Target, a Cro/C1-type HTH DNA-binding domain protein, possibly one domain of a longer chain: MYHVDVNKLNGKIAERNTTKEALADAIGINRSTFYRRLKTSTLTIRDIHGICKELSLTANEAVEIFLAA
Starting design, an antibody Fv with heavy and light chains: VH: EVQLVESGGGLVQPGGSLRLSCVASGLNSDRIISSWVRQAPGKGLEWVSAIYTYYDYIYYSDSVKGRFTISRDSSMNTLYLQMDSLRVEDTAVYFCARRPLRPASRRPGGPNHQQYWGQGTLVTVSS VL: QSVVTQPPSVSAAPGQKVTISCSGGSFDDDYSDVSWYQQLPGTAPKLLIYDNNKRASGIPDRFSGSKSGTSATLDITGLQTGDEADYYCGTSDDDDSAAVFGGGTKLTVL

Modelled complex:
């Protein structure tokens, strides 16, 4: 079963000098919704596409973060 | 100064169609959540549809899904709501609302939450 | 499904304080954020409060919001006759793509 590697995601957020709050705002969802979806592993495809675009993730980075085994 | 002007409302029979427009001026951002919110006479607010123009994410309330289509014309900064298969319960003033957003790569300086509304256009669905 | 409840009306005298409540079965202690809107007679709504307690741009500090558990409140102090309006609370649905509005509260300034 695939899951989100939250540690790698947090690392990219820090590397891009931004925050989860700013990221949530940029992809058009409430901060509380973003935290809930991370905590419950319920990120949508739209969430993932927005996160990849906002953080300028490479394909390999996206696989490592969102398709972690 | 930001202004939103809705138009296209009117009287229509059940089963008919209308196209609403919302023209924005003074709002020049590629990252906008644009929404339609309606208010039936003497009733409260009901969200109808939204589009996030940067990502072209589109959302509909269950009450209008399959009947209404939200779209935009990027060259004119115009938001549209195509309303098909209209029902009496669709009778309302339809408001356009827009909320500009900031990219994640730019740190927010703290909360700066702006939301702009038009004055609404009346849609009456009556036989 | 998501139902957001507000009292239908409240009243207070000019200069006094009023509290408008908002509660909903969809509220979550950790994960729901409440917004408040003012609708003056014959006009469009205006955002007052977002993220439970943050004032929108240009909103005076006599408007304040709070959230505790499954309940939220809007406090208005120093009431003015111009505050007479309908007030709506709103929250996101499960998709966070839409607002779910309360039924509205009519404020009368006596």
């Amino acid at each position: 079963m695939y899951h989100v590697d939250v540690n790698k995601l947090n690392g990219k957020i820090a590397e891009r000098n931004t925050t989860k709050e700013a990221l949530a705002d940029a992809i058009g969802i409430n901060r509380s919704t973003f935290y809930r979806r991370l905590k419950t592993s319920t990120l949508t495809i739209r969430d993932i596409h927005g996160i990849c675009k906002e953080l300028s993730l490479t394909a390999n980075e996206a696989v490592e973060i969102f398709l972690a085994a | 100064e930001v202004q939103l002007v809705e138009s296209g409302g009117g009287l229509v029979q059940p089963g008919g169609s209308l196209r609403l427009s919302c023209v924005a001026s003074g709002l020049n951002s590629d990252r906008i959540i644009s929404s339609w919110v309606r208010q039936a006479p003497g009733k409260g607010l009901e969200w109808v549809s939204a589009i996030y123009t940067y990502y072209d994410y589109i959302y509909y309330s269950d009450s209008v899904k399959g009947r209404f289509t939200i779209s935009r014309d990027s060259s004119m900064n115009t938001l549209y709501l195509q309303m098909d298969s209209l029902r009496v319960e669709d009778t309302a003033v339809y408001f356009c609302a827009r909320r500009p957003l900031r990219p994640a790569s730019r740190r927010p300086g703290g909360p700066n939450h702006q939301q702009y509304w038009g004055q609404g256009t009346l849609v009456t669905v009556s036989s | 499904q998501s139902v957001v409840t507000q009292p239908p009306s409240v009243s207070a005298a000019p200069g006094q304080k009023v509290t408008i409540s908002c509660s909903g079965g969809s509220f979550d202690d950790d994960y729901s954020d409440v917004s408040w809107y003012q609708q003056l007679p014959g006009t469009a709504p205006k955002l007052l409060i977002y993220d439970n307690n943050k004032r929108a741009s240009g909103i005076p500090d006599r408007f304040s919001g709070s959230k505790s558990g499954t309940s939220a409140t809007l406090d208005i102090t120093g009431l003015q006759t111009g505050d007479e309006a309908d007030y709506y609370c709103g929250t996101s649905d499960d998709d966070d793509s839409a607002a779910v509005f309360g039924g509205g509260t009519k404020l009368t300034v006596l």

The site considered here was a largely helical, highly charged surface of the target. Basic residues (R16, R31, R36, R37, R46, K53) were interspersed with acidic ones (E21, D25, E54), and a small nonpolar patch (A22, L23, A26, I27) ran into a loop formed by G28, I29 and N30. Domains of this family typically use a helix-turn-helix to bind DNA. All structures and all rankings described below came from computation; none was measured in an experiment. Residues are numbered sequentially along each antibody chain. Each round was compared with the reference, meaning the best design up to that point. The starting design was not placed reliably on the target, so its side chains could not be assigned partners.

The first round tested a single mutation in the third CDR loop of the light chain, D95K, which replaced an acid with a base. It ranked level with the reference, which was retained. Neither D95 nor K95 was placed reliably against the target, so the contacts offered no explanation.

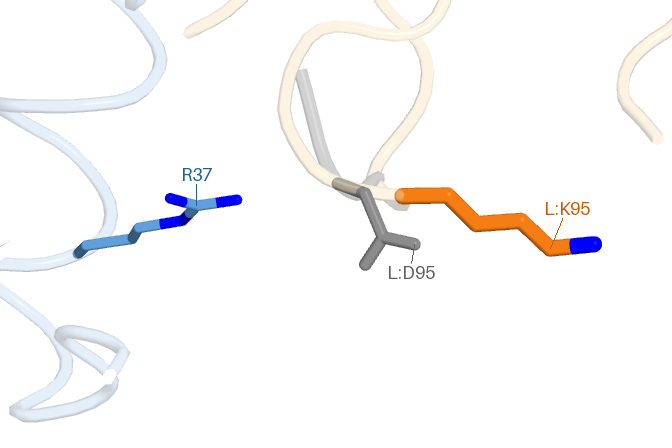
Light D95K, old side chain in gray and new one in orange, with target residue R37 in blue. Each close-up shows one of several predicted models, with close polar atoms joined by dashes; the text counts only contacts that most of the models share.

The second round combined heavy Y55L (second CDR loop), heavy L101V (third loop) and light D93N (third loop). The trio scored below the reference and was set aside. Y55L removed an aromatic ring and a hydroxyl, L101V trimmed a nonpolar side chain, and D93N removed a negative charge. With no dependable placement before or after, the loss could not be assigned to any of them.

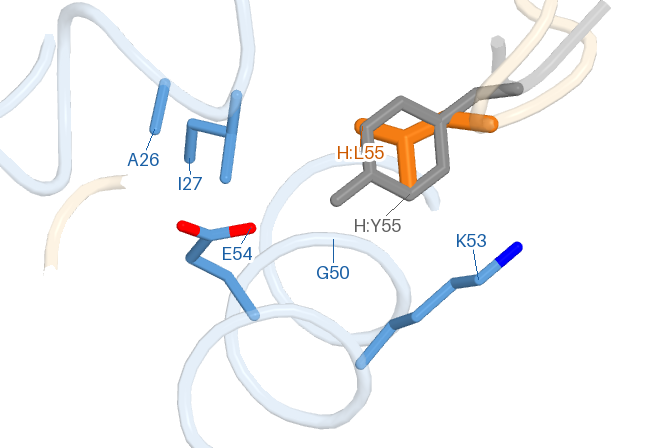
Heavy Y55L, with target residues A26, I27, G50, K53 and E54.

Heavy R31K (first loop), heavy I58Q (second loop) and light D33E (first loop) were tried together in the third round, and the calculation disfavored them. R31K and D33E kept the charge while changing side-chain size; I58Q exchanged a nonpolar side chain for a polar one. The binding mode remained unresolved, so the cause did too.

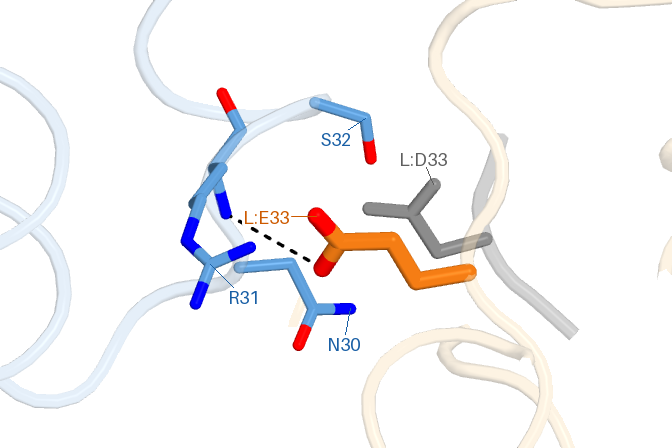
Light D33E, with target residues N30, R31 and S32.

The fourth round joined heavy I58T, heavy L101V and light D95K. This set ranked far better than the reference, and all three mutations were carried forward. Contacts could now be read: heavy T58 sat near target R46, heavy V101 rested against A26, and light K95 came close to N30. A small nonpolar valine plausibly suited the small nonpolar A26. D95K had made no difference by itself in the first round, and L101V had already appeared in a losing set, so the gain belonged to the combination.

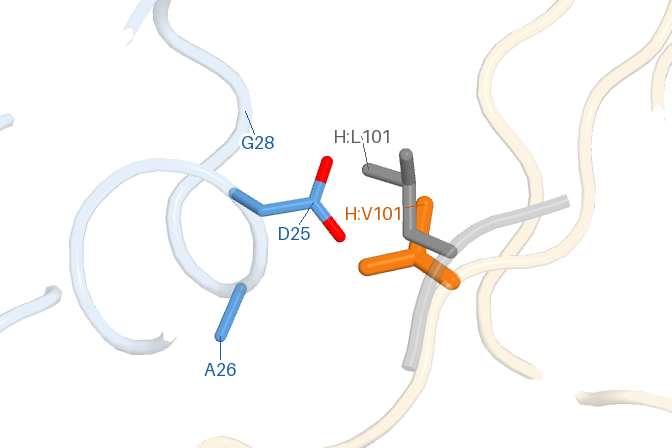
Heavy L101V, with target residues D25, A26 and G28.

The fifth round changed two light-chain residues, S32V in the first loop and S92P in the third. The pair was favored by the calculation, and both mutations entered the reference. Position 32 stayed loosely near target S32, and position 92 lay against N30 both before and after. The differences arose elsewhere: heavy P111 settled against D25, and the backbones of light D30 and light D94 formed hydrogen bonds to R31 and R36. Heavy V101 lost its contact with A26, and light Y31 its contact with R36. The new backbone bonds may have contributed, but neither mutation could be credited separately.

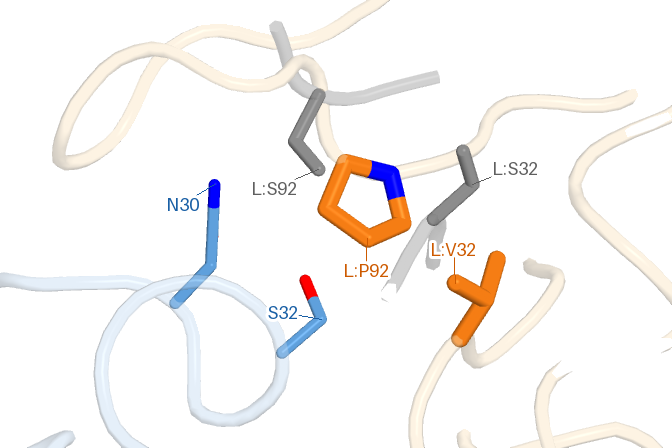
Light S32V and S92P, with target residues N30 and S32.

Two tyrosines of the second heavy loop were replaced in the sixth round, Y52W and Y57R, and the result ranked worse. In the reference, the Y52 side chain hydrogen-bonded to the backbone of A26 and lay across A26, I27 and G28, while Y57 hydrogen-bonded to the backbone of R46 and rested on that residue. W52 bonded to the backbone of D25 instead and lost A26. R57 gained a salt bridge with D47 but came close to R37 and R46, where repulsion between like charges probably offset some of the benefit. The reference was unchanged.

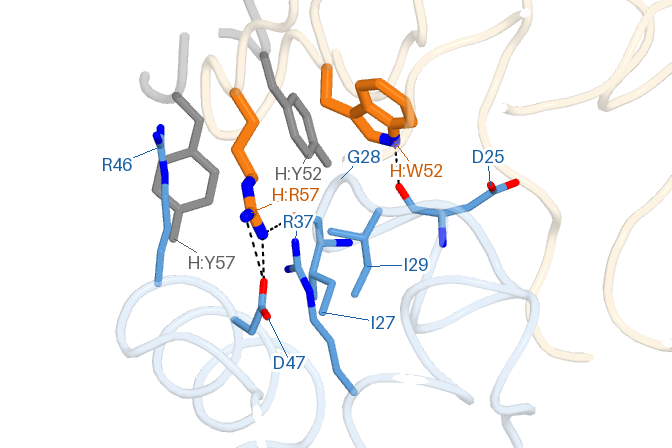
Heavy Y52W and Y57R, with target residues D25, I27, G28, I29, R37, R46 and D47.

The seventh round paired heavy Y52D with light D94T, and it scored far below the reference. Y52 had covered A26, I27 and G28, and the backbone of light D94 had hydrogen-bonded to R36. Neither replacement was placed reliably. A short, charged aspartate could not supply the broad aromatic surface of Y52, a likely part of the loss, though D94T was changed at the same time. Both were dropped.

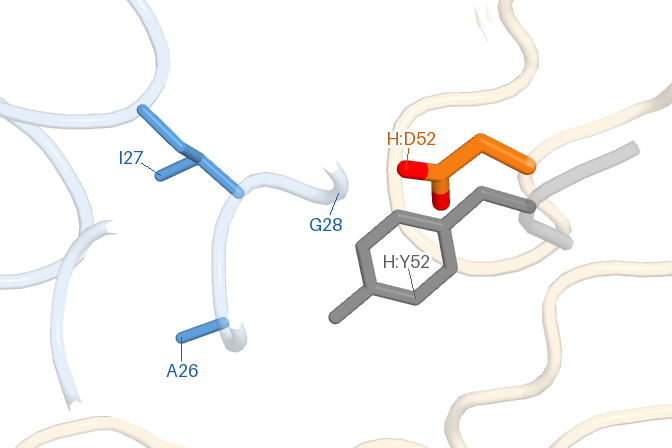
Heavy Y52D, with target residues A26, I27 and G28.

In the eighth round, heavy Y55N was combined with light Y31M, and the pair ranked far worse. Heavy Y55 had rested on G50 and K53 and hydrogen-bonded to E54; light Y31 had lain against S32 and Y35. The placement was no longer dependable with N55 and M31. Both mutations removed an aromatic ring, which may be why, but their effects could not be separated. Neither was retained.

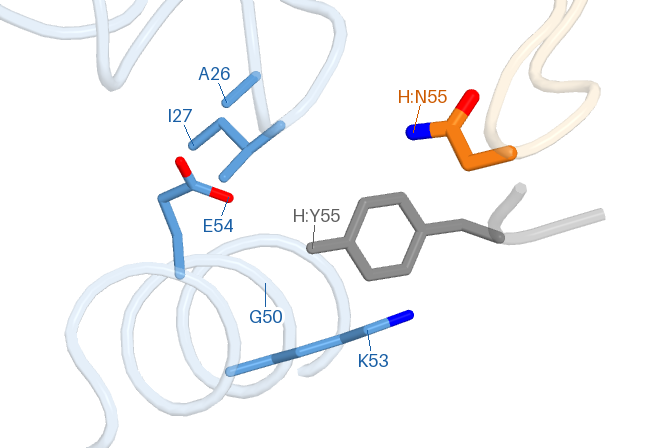
Heavy Y55N, with target residues A26, I27, G50, K53 and E54.

The ninth round tested heavy Y57N together with heavy P103K in the third loop. The calculation strongly disfavored them, and the reference stood. N57 still touched R46 and gained hydrogen bonds to it and to the backbones of I27 and G28. K103 lay near A22, whereas P103 had been near A26 and E54. The whole antibody shifted, however: heavy R102 formed a salt bridge with E21, while heavy Y52 gave up A26 and I27. Losing that nonpolar contact probably outweighed the added polar ones.

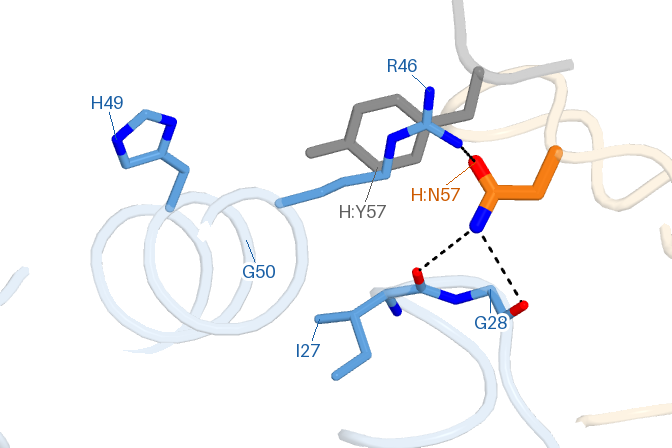
Heavy Y57N, with target residues I27, G28, R46, H49 and G50.

A single mutation in the first heavy loop, I33R, made up the tenth round. It was expected to hurt and was not adopted. I33 had only been near G28, whereas R33 rested on G28 and formed a salt bridge with D25. On contacts alone this looked like an improvement, so they did not explain the lower rank.

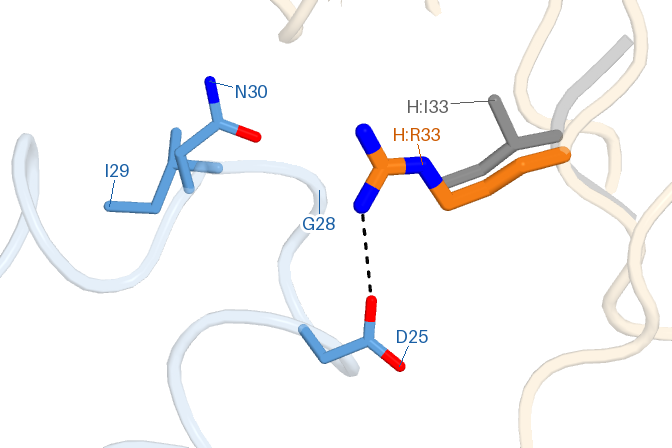
Heavy I33R, with target residues D25, G28, I29 and N30.

Heavy Y55F, heavy V101I and light P92S formed the eleventh round, which ranked far worse than the reference. F55 kept contact with G50 and K53 and added A26 and I27, but the hydrogen bond to E54 disappeared. I101 lay more firmly against D25 and A26, and S92 still rested on N30. The antibody shifted again, and heavy Y52 lost its contacts with A26 and I27, a plausible source of the drop. No single mutation could be blamed, and none was kept.

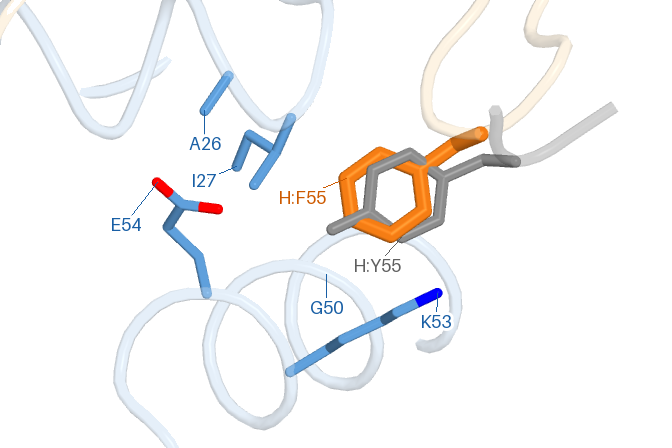
Heavy Y55F, with target residues A26, I27, G50, K53 and E54.

The twelfth round changed light K95 to asparagine. K95N made no appreciable difference, and lysine stayed in place. The backbone of K95 had hydrogen-bonded to N30; N95 was merely near N30 and T33. The even result suggested that a positive charge was not essential here.

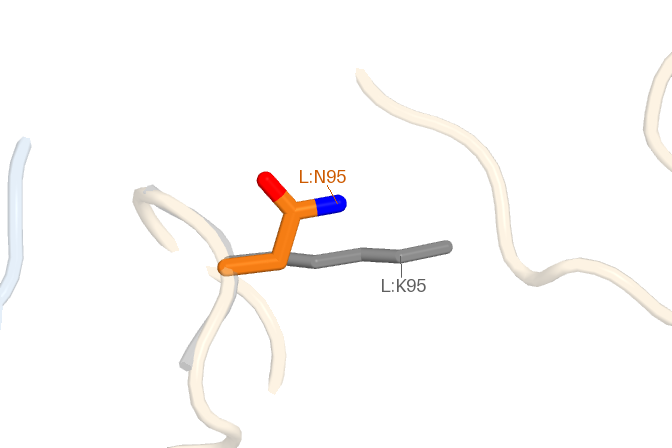
Light K95N, with no target residue close enough to be drawn.

Light D33L was tested alone in the thirteenth round, and it scored below the reference. D33 had formed a salt bridge with target R31, while L33 only lay against that arginine. Losing the charge pairing was the likeliest reason, although heavy P111 also left D25 and the backbone bond from light D30 to R31 was lost. D33 was retained.

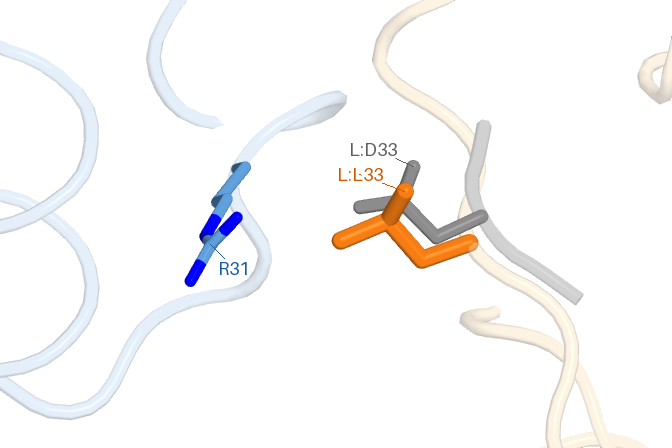
Light D33L, with target residue R31.

The fourteenth round made one small change in the third light loop, A98G. It ranked better, and G98 joined the reference. The backbone of residue 98 hydrogen-bonded to N30 before and after, so the mutated residue itself did not account for the gain. The side chain of light D93 acquired a hydrogen bond to N30, which may have helped, while light D33 came close to the like-charged E21.

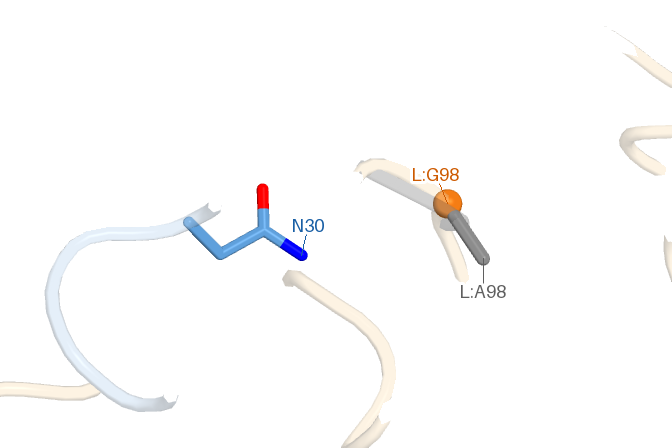
Light A98G, with target residue N30.

The fifteenth round tested heavy Y55L alone, and the calculation disfavored it. By now Y55 rested on G50, K53 and E54 and hydrogen-bonded to E54. L55 reached only I27. Leucine has neither the ring nor the hydroxyl, which fits the loss of both kinds of contact. The reference kept its tyrosine.

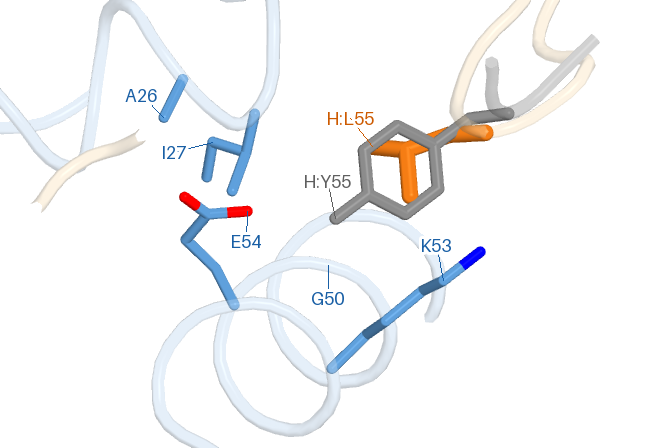
Heavy Y55L in the later reference, with target residues A26, I27, G50, K53 and E54.

Heavy Y55F returned in the sixteenth round alongside heavy N112D in the third loop; the pair scored far below the reference. F55 held on to G50 and K53 but lost E54 entirely. N112 had been near D25, whereas D112 had no steady contact, and heavy P111 withdrew from E21 and D25. An extra negative charge near acidic D25 was probably unwelcome, but Y55F was present too. Both were rejected.

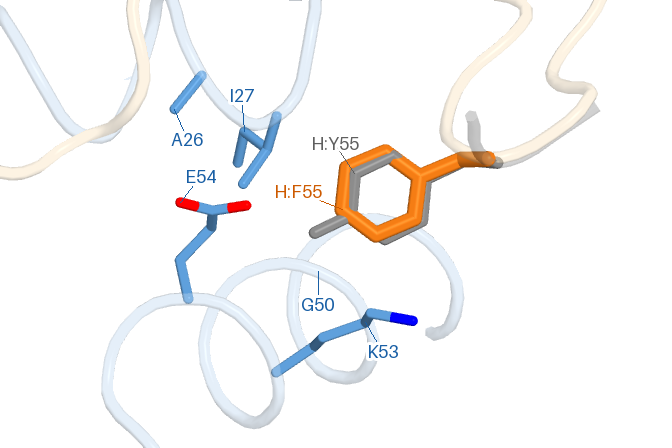
Heavy Y55F, from the round with N112D, with target residues A26, I27, G50, K53 and E54.

The seventeenth round put heavy Y55F with heavy V101T and light Y31F, and it ranked worse. F55 again kept G50 and K53 without E54. T101 rested on D25, where V101 had been near both D25 and A26, and F31 still lay against S32 and Y35. Heavy Y59 lost its hydrogen bond to the backbone of G28, and light D93 its side-chain bond to N30. These lost polar contacts may explain the result, but the three mutations remained entangled.

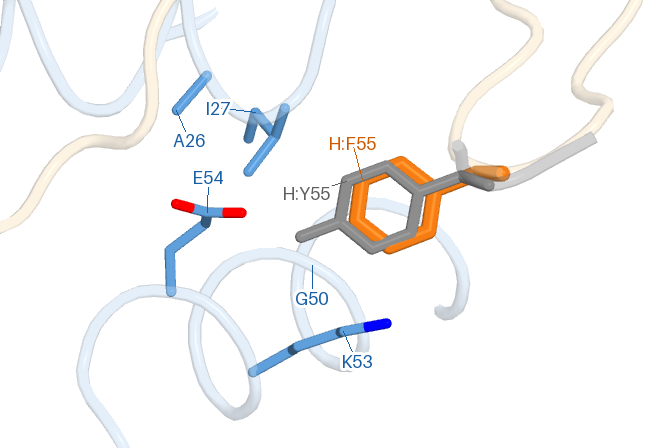
Heavy Y55F, from the round with V101T and Y31F, with target residues A26, I27, G50, K53 and E54.

The best design was therefore the one reached in the fourteenth round, carrying heavy I58T and L101V and light S32V, S92P, D95K and A98G. It ranked far better than the start, with a confidently predicted interface.

Final design, heavy and light chains: VH: EVQLVESGGGLVQPGGSLRLSCVASGLNSDRIISSWVRQAPGKGLEWVSAIYTYYDYTYYSDSVKGRFTISRDSSMNTLYLQMDSLRVEDTAVYFCARRPVRPASRRPGGPNHQQYWGQGTLVTVSS VL: QSVVTQPPSVSAAPGQKVTISCSGGSFDDDYVDVSWYQQLPGTAPKLLIYDNNKRASGIPDRFSGSKSGTSATLDITGLQTGDEADYYCGTPDDKDSGAVFGGGTKLTVL

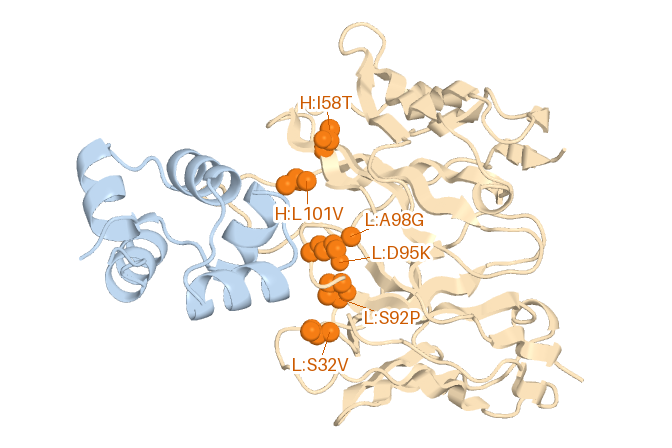
The whole final complex, target in pale blue and binder in pale orange, with side chains that differ from the start as orange spheres.

For this target, the predictions favored a tyrosine-rich second heavy loop. Position 55 called for an aromatic ring with a hydroxyl, to cover G50 and K53 and reach E54: leucine ranked worse alone, and asparagine and phenylalanine did so in combinations. Tyrosine was also the best residue tried at 52, over A26, I27 and G28, and at 57, beside R46, although every alternative there was tested with a partner. Acids suited the target's basic residues: light D33 paired with R31, and light D96 with R37. Bases suited its acids, with heavy R31 facing E54 and heavy R99 facing D25. Yet I33R showed that an added salt bridge did not guarantee a better rank. Around N30, the third light loop worked largely through backbone hydrogen bonds; glycine was favored at 98, while 95 tolerated aspartate, lysine or asparagine at different stages. The predictions advised against trading the key tyrosines for small or charged residues, removing the acid at light 33, or placing like charges together without compensation. The benefits of T58, V101, V32 and P92 were seen only in combinations and remain less certain individually.